Scientist: The target is 4-vinyl reductase from Chloroflexota, and this sequence may be one domain of it: MTGQQESGYLYPNKMARIHVLSIEETIGHAAMMAVFETAKIPPELYPPANNFAKGFDFAYYGAIGATLEKMYGPRGERGLMLHAGRAAFDDGLAQYGGALGTSELAFKAIPTAAKLKIGIMAVAEAFNKFSDQLTEVSEESDHFVYTIRRCPACWGRTSPRPVCATTIGLLEAAFKWVSGGALFDITEVECIAMGHAACVFHVGKTPVAQSTGENED
The starting binder is a 65-residue minibinder: MAEDLSKIDKAIILYVKKIQDFFIHFFGDDDDDDDVREIIRRMFASLVERLLAENDDDDDDDDDD

Folding the sequences together gives this model.
Amino acid sequence: MTGQQESGYLYPNKMARIHVLSIEETIGHAAMMAVFETAKIPPELYPPANNFAKGFDFAYYGAIGATLEKMYGPRGERGLMLHAGRAAFDDGLAQYGGALGTSELAFKAIPTAAKLKIGIMAVAEAFNKFSDQLTEVSEESDHFVYTIRRCPACWGRTSPRPVCATTIGLLEAAFKWVSGGALFDITEVECIAMGHAACVFHVGKTPVAQSTGENED
Amino acid sequence: MAEDLSKIDKAIILYVKKIQDFFIHFFGDDDDDDDVREIIRRMFASLVERLLAENDDDDDDDDDD
């Protein structure tokens, strides 16, 4: 087996660090070391550095997901990726305390769609500025379209299904924060791993009805 | 037309400022990278300008047909 071929496209070390460490919290240290070994990620990249330099190659990022899919199946990998995506925002939110959309009374005057637009544009622009990810946002009447043309999560992967659930988790947490606690439908409708030209996400503007936690079904 | 800041526009500016502060905290390591903090400030200044222009547009050329 040859070593993992690098892509030359780089992700911020700290974002990769949050990704790796949040997954490790779920699967344990020994399993994460097995992931690095199986994926042939150089051991000096563990843990990814705690800085925002672009130092973590997309091929290693994609290989983590591919290896987790082999170890835990597609549903297990999806759950780990959703969790890791949420963690990217949740760690920052723990330090900032509380939901943004309800932190000031004046914010209630801002339409929800505007809060969501601000949030999704900010997220996309941050990845474009601080990584080699290429991300675009456009808007439809009932959803946003979040398009990644160069994507670390699916780099080097081939799949009959979308595999970029870490982006879904990230957008879910971001929208929850900017809206003041609401959840929204987010789906990956195209994925480069499936043979499409880009990873395309539809991000709904209408909050989904939340169960009370004591579901009657 | 762009001379007035409505209550909504003022709320949007404060709202974006809160997001900017979060991004500065999250992406700007303390004192190590003033360039990152400046990039974030410029990013959000551009976002605010775009959002306020969209909110102030009461003339709708698309619907005059």

Scientist: What does the site look like?

Colleague: It is mostly helical and greasy. The target offers L100, F107, I110, I118, M121, F130 and W177, with charges at E104, K115 and K117. Two binder helices lie on it: residues 11 to 27 of the first make contacts, and 36 to 54 of the second. Structures and binding changes alike come from a prediction model's judgement; nothing here is measured in a lab.

Scientist: Take I19R/F23R/L47A. In the parent, the binder's I19 touches the target's L100 and W177, F23 touches A122 and A126, and L47 touches M121. Would you keep the variant or drop it?

Colleague: Drop it; predicted binding suffers badly. The model finds no reliable placement for the new side chains, so there are no new contacts to read. A likely reason is that two positive charges now face a greasy surface. The parent is unchanged.

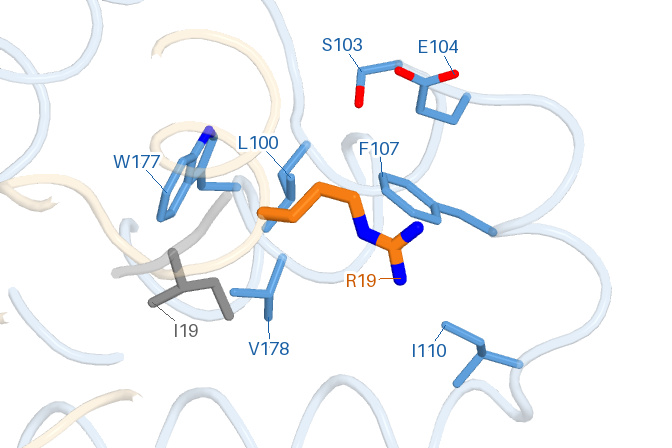
I19R laid onto the earlier design's pose, near the target's L100, F107 and W177, with the old side chain gray, the new one orange and the target's residues blue. In every panel, a dashed line is a polar contact in that particular model; the description keeps to bonds found in a majority of the models.

Scientist: What's the likely effect of Y15L/F22A/L51M? Binder Y15 touches L100, F107, I110, K115, I118 and V178, and its side chain hydrogen-bonds to V178's backbone. F22 touches F89, G92, Y96 and W177, with a hydrogen bond from its own backbone to Y96. L51 touches I118.

Colleague: Likely a gain in binding, a clear one. L15 keeps L100, F107, I110 and K115 but gives up the hydrogen bond. A22 keeps only Y96 and W177, while M51 adds A114 and K117 to I118. Elsewhere, I8 reaches A109 and F23 reaches L93. Perhaps the smaller side chains on helix 1 fit more easily, but the three mutations can't be separated. All three carry forward into the new parent.

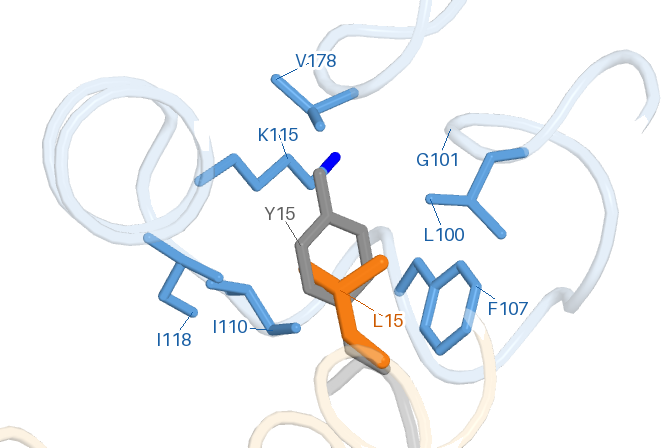
Y15L beside the target's L100, F107, I110, K115, I118 and V178.

Scientist: Tell me whether A11I/K18S/I19V/D31N affects how the binder binds the target. A11 sits on A106 and I110. K18 touches L100, E104 and F107, with a salt bridge to E104. I19 touches L100 and W177, and D31, in the loop, has no steady contact.

Colleague: It seems to: predicted binding weakens greatly. The modelled interface is too uncertain to give new contacts. Isoleucine may be too bulky at position 11, though any of the mutations could contribute. The parent stays.

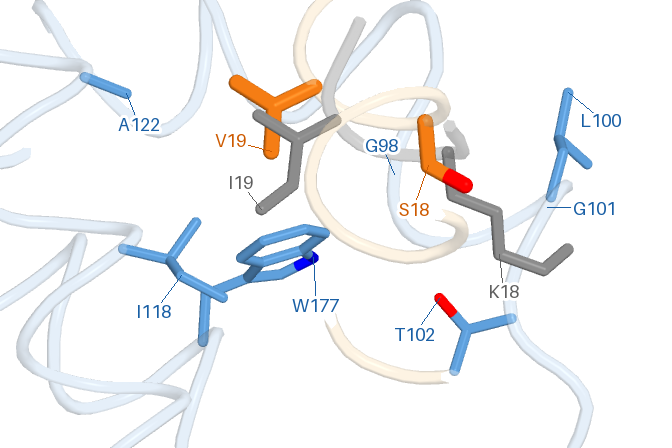
K18S and I19V near the target's L100, I118, A122 and W177.

Scientist: True or false: with I40V/M51L/E54Q, the binder is no longer predicted to bind as well as the parent. I40 touches F130, M51 touches A114, K117 and I118, and E54 forms a salt bridge with K117.

Colleague: True, it is predicted to bind much less well. V40 still meets F130, L51 loses A114, and Q54 keeps only a hydrogen bond to K117. K18 also loses its packing against E104. Neutral glutamine can't pair with lysine's charge, which may matter, but such modest contact changes don't fully explain so large a drop. The parent stands.

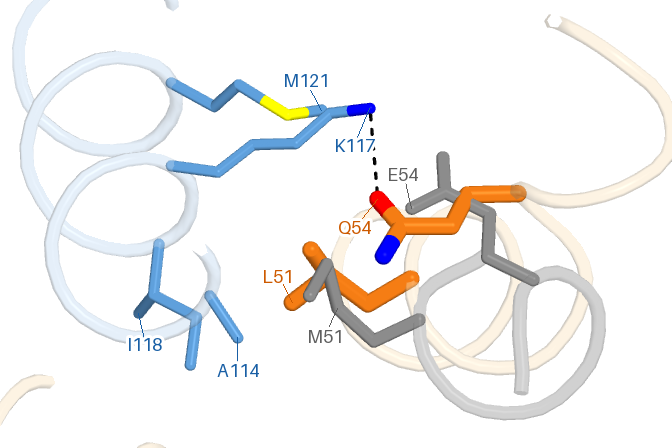
M51L and E54Q beside the target's A114, K117, I118 and M121.

Scientist: Rank L14F/A22S/I39V against the parent: which is predicted to bind more strongly? L14 touches E104 and F107, A22 touches Y96 and W177, and I39 touches K129 and F130.

Colleague: The parent, by a wide margin. F14 makes no steady contact, S22 swaps Y96 for L93 while keeping W177, and V39 holds both its partners. L15 gains I118, but I8 loses A109 and K18 loses E104, salt bridge included. Phenylalanine may simply be too large for leucine's place at 14. The parent remains.

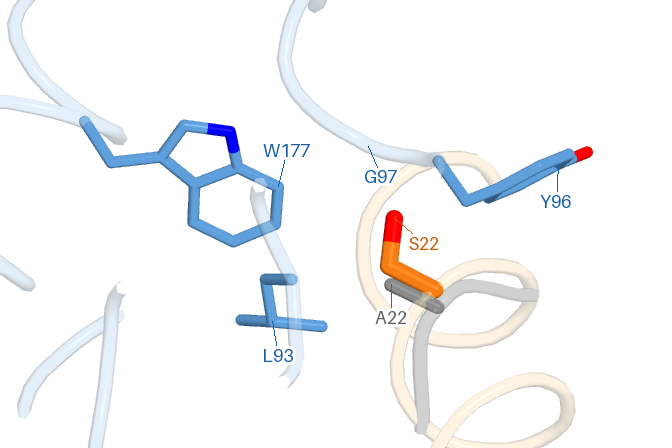
A22S near the target's L93, Y96, G97 and W177.

Scientist: Would you keep the I8L/L14A/A22T variant or drop it? I8 sits on A109, L14 on E104 and F107, and A22 on Y96 and W177.

Colleague: Drop it; predicted binding suffers heavily. L8 moves to I110, A14 only just reaches F107, and T22 meets L93, G97 and W177. L15 also loses K115, and K18 loses E104. Alanine is probably too short to fill leucine's role at 14, although the other two mutations may share the blame. The parent is unchanged.

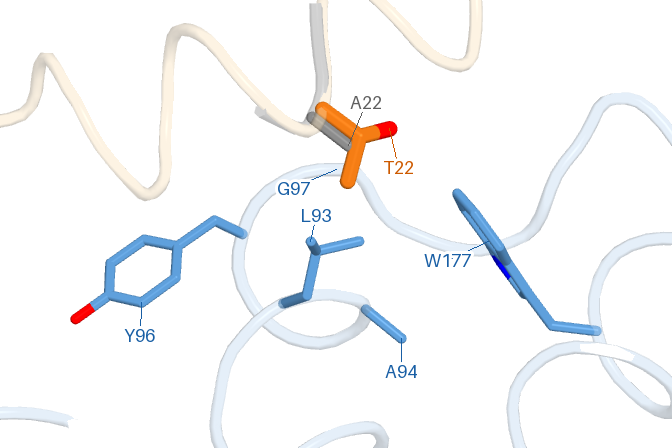
A22T near the target's L93, Y96, G97 and W177.

Scientist: What's the likely effect of L14K/K18I/R50Y? L14 touches E104 and F107. K18 touches L100, E104 and F107 and pairs with E104's charge. R50 touches M121 but sits near K117, a like charge.

Colleague: Likely a loss in binding, and a large one. No trustworthy new contacts emerge. K14 puts a charge where a greasy side chain met F107, a plausible cost. Removing R50's awkward charge doesn't rescue the combination. The parent holds.

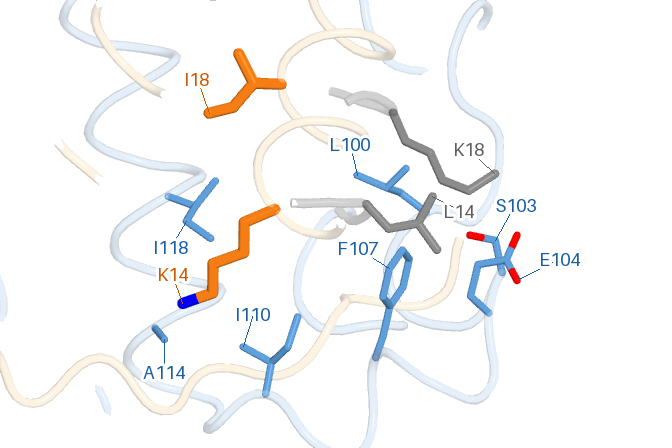
L14K and K18I laid onto the earlier design's pose, near the target's L100, E104, F107 and I110.

Scientist: Tell me whether A11I/L15N/F44T/R50Q affects how the binder binds. A11 touches A106 and I110, L15 touches L100, F107, I110 and K115, F44 touches A122, and R50 touches M121.

Colleague: It seems to: binding is predicted to be far weaker. The model can't place the new side chains with any assurance. Polar N15 and T44 replace greasy residues at greasy contacts, which probably hurts. The parent stays.

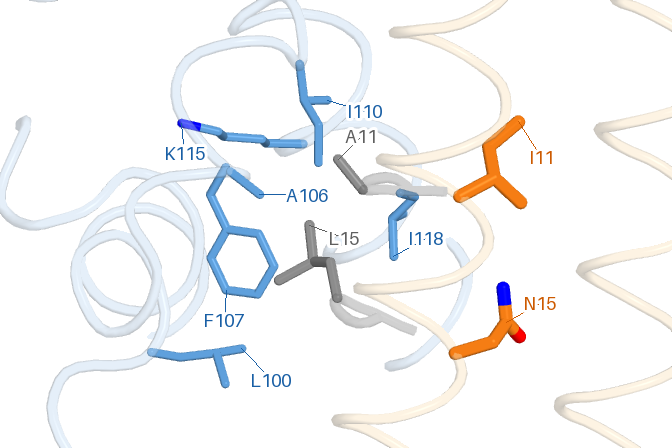
A11I and L15N laid onto the earlier design's pose, near the target's A106, F107, I110 and K115.

Scientist: True or false: with L15I/K18L/A22Y, the binder is no longer predicted to bind as well as the parent. L15 touches L100, F107, I110 and K115. K18 touches L100, E104 and F107, with its salt bridge to E104. A22 touches Y96 and W177.

Colleague: True, it is expected to bind much less well. The new contacts can't be read reliably. Tyrosine is far larger than the alanine it replaces, so crowding at 22 is one possible cause. Nothing carries forward.

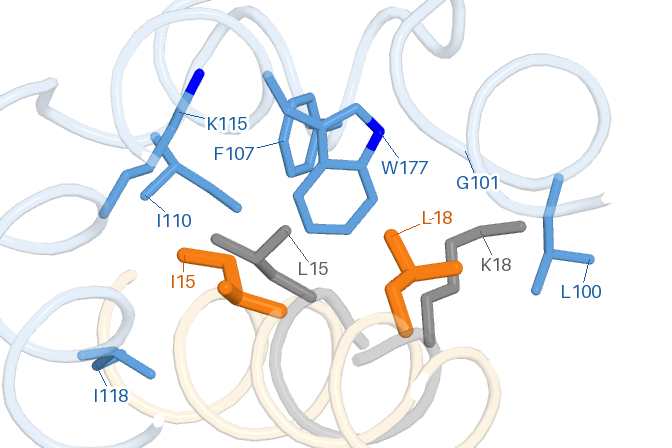
L15I and K18L near the target's L100, F107, I110 and K115.

Scientist: Rank A22Y/F23M/L47F against the parent. A22 touches Y96 and W177, F23 touches L93, A122 and A126, and L47 touches I118 and M121.

Colleague: The parent is predicted to bind much more strongly. The variant's interface is again unresolved. Crowding by Y22 would fit here too, but F23M also removes an aromatic ring, so the cause stays open. The parent is kept.

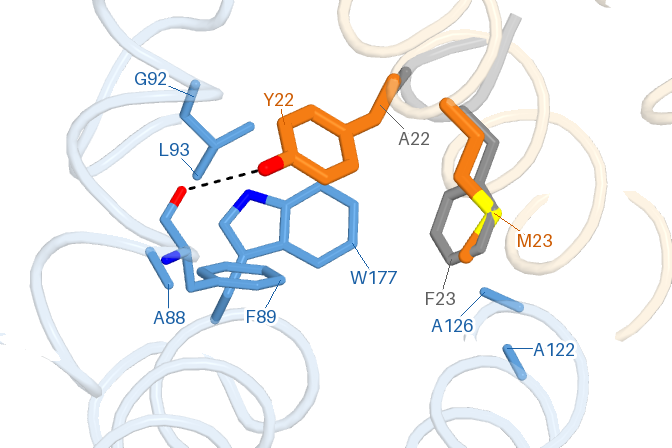
A22Y and F23M near the target's F89, L93, A122, A126 and W177.

Scientist: Would you keep the A11V/V16Y/V36F variant or drop it? A11 touches A106 and I110, V16 touches I118, and V36 touches F130.

Colleague: Drop it; predicted binding suffers severely. No dependable contacts replace the old ones. All three side chains grow, so excess bulk is a reasonable suspicion, without saying where. The parent is unchanged.

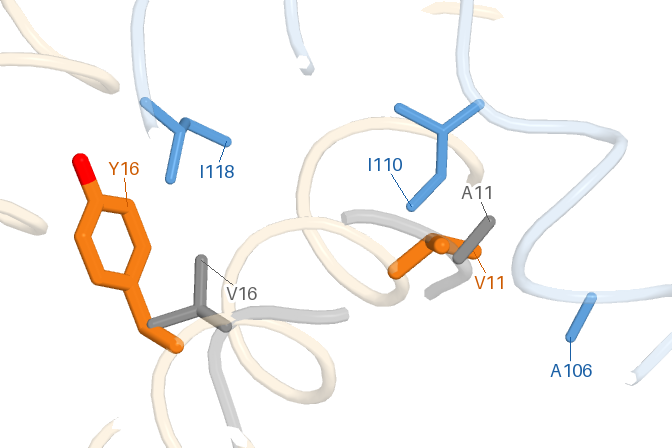
A11V and V16Y near the target's A106, I110 and I118.

Scientist: What's the likely effect of F26L/R50Q/E54D? F26 touches K14, M15, I18, F52, G92, L93 and Y96. R50 touches M121, and E54 pairs with K117.

Colleague: Likely a loss in binding, again large. The new arrangement is too uncertain to describe. Leucine is smaller than phenylalanine and lacks its ring, so it may fill that broad pocket poorly. The parent stands.

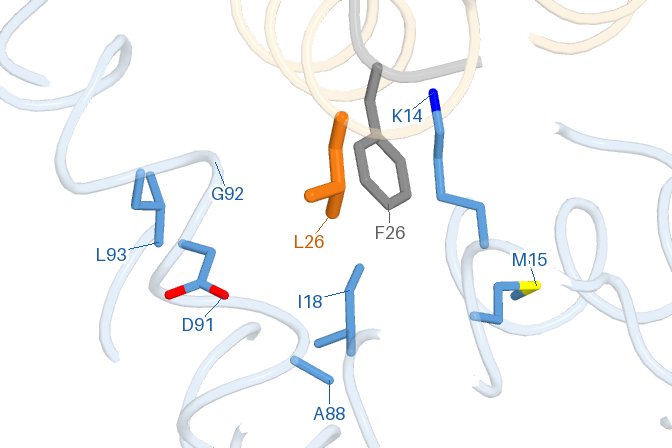
F26L near the target's K14, M15, I18, G92 and L93.

Scientist: Tell me whether L15Y/I39Q/F44I affects how the binder binds. L15 touches L100, F107, I110 and K115, I39 touches K129 and F130, and F44 touches A122.

Colleague: It seems to: predicted binding weakens greatly. Y15 does recover I118, V178 and the side-chain hydrogen bond to V178's backbone. But Q39 loses K129, and I44 has no steady contact. Losing the aromatic ring at 44 may contribute; extra contacts at 15 don't compensate. The parent remains.

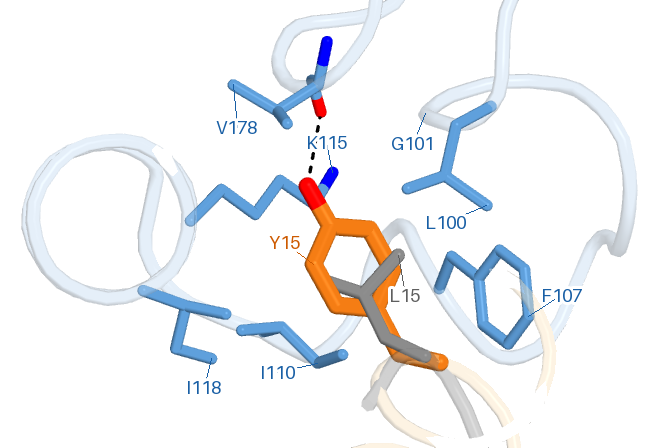
L15Y near the target's L100, F107, I110, K115, I118 and V178.

Scientist: True or false: with A11G/A22T/V36N/L47I, the binder is no longer predicted to bind as well as the parent. A11 touches A106 and I110, A22 touches Y96 and W177, V36 touches F130, and L47 touches I118 and M121.

Colleague: False; it is predicted to bind better, by a clear step. G11 makes only faint contact with A106, F107 and I110. T22 keeps its partners and adds L93 and G97, N36 stays on F130, and I47 adds A122. I8 gains P111, while K18 loses its salt bridge with E104. Threonine's modest extra size may help at 22, but the credit can't be divided. All four mutations join the parent.

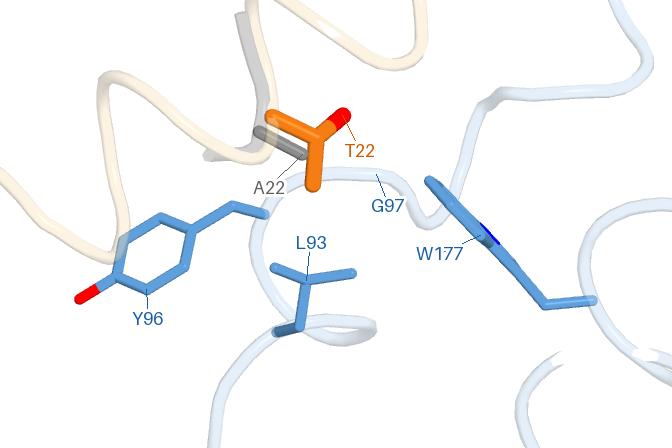
A22T near the target's L93, Y96, G97 and W177.

Scientist: Rank I19F/T22E/F26I against the parent. I19 touches W177, T22 touches L93, Y96, G97 and W177, and F26 touches M15, I18, F52, G92 and L93.

Colleague: The parent is predicted to bind far more strongly. F19 gains I118, G119, A122 and V178 while keeping W177. E22 shifts to A94 and Q95, with a side-chain hydrogen bond to Q95's backbone. I26 packs only on G92, though its backbone hydrogen-bonds to K14. Nearby, L15 loses F107 and H25 loses Y96. Swapping the ring at 26 for a smaller side chain probably costs contact. The parent stays.

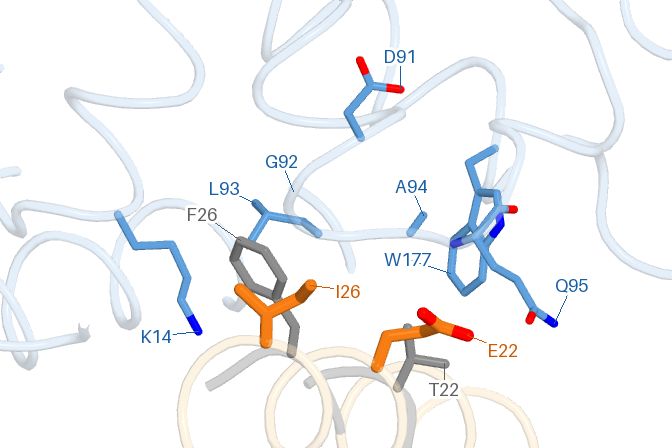
T22E and F26I near the target's K14, G92, L93, Q95 and W177.

Scientist: So which design is best overall?

Colleague: The parent as it now stands, carrying A11G/Y15L/F22T/V36N/L47I/L51M relative to the start. It is predicted to bind far better than the starting design, and its modelled interface is confident. Its sequence is: MAEDLSKIDKGIILLVKKIQDTFIHFFGDDDDDDDNREIIRRMFASIVERMLAENDDDDDDDDDD

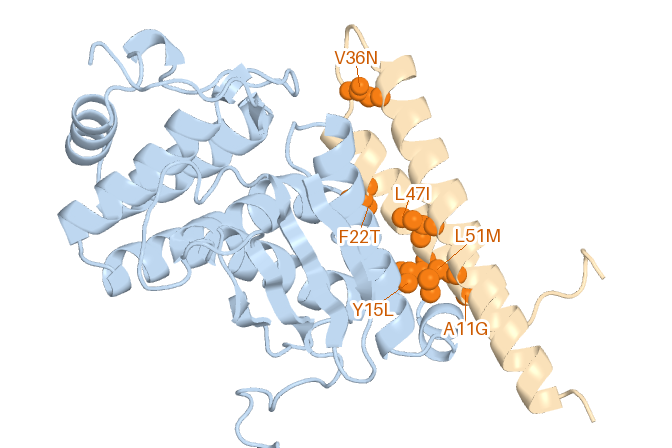
The whole final complex, with the target pale blue, the binder pale orange and the side chains that differ from the start shown as orange spheres.

Scientist: What does this target want from a binder?

Colleague: The predictions favor a greasy stripe on helix 1: L14 and L15 near F107, I19 on W177, F23 on L93, A122 and A126, and F26 in the pocket around M15, F52 and L93. Every replacement tried at 14, 19, 23 or 26 sits in a losing variant. Position 11 favors something small: glycine is in the best design, while valine and isoleucine appear only in losers. Position 22 favors a modest side chain; alanine and threonine both appear in gains, though threonine also appears in a loss.

On helix 2, they favor F44 on A122, I47 and M51 around I118 and M121, and E54 opposite K117. K18 and R50 are also best left alone, though the contacts don't fully say why: K18's salt bridge is absent from the best design, and R50 sits near a like charge.

Avoid charge or polarity in the greasy stripe, and bulk at 11 and 22. Hold all this with some doubt, because the mutations were always tested in groups.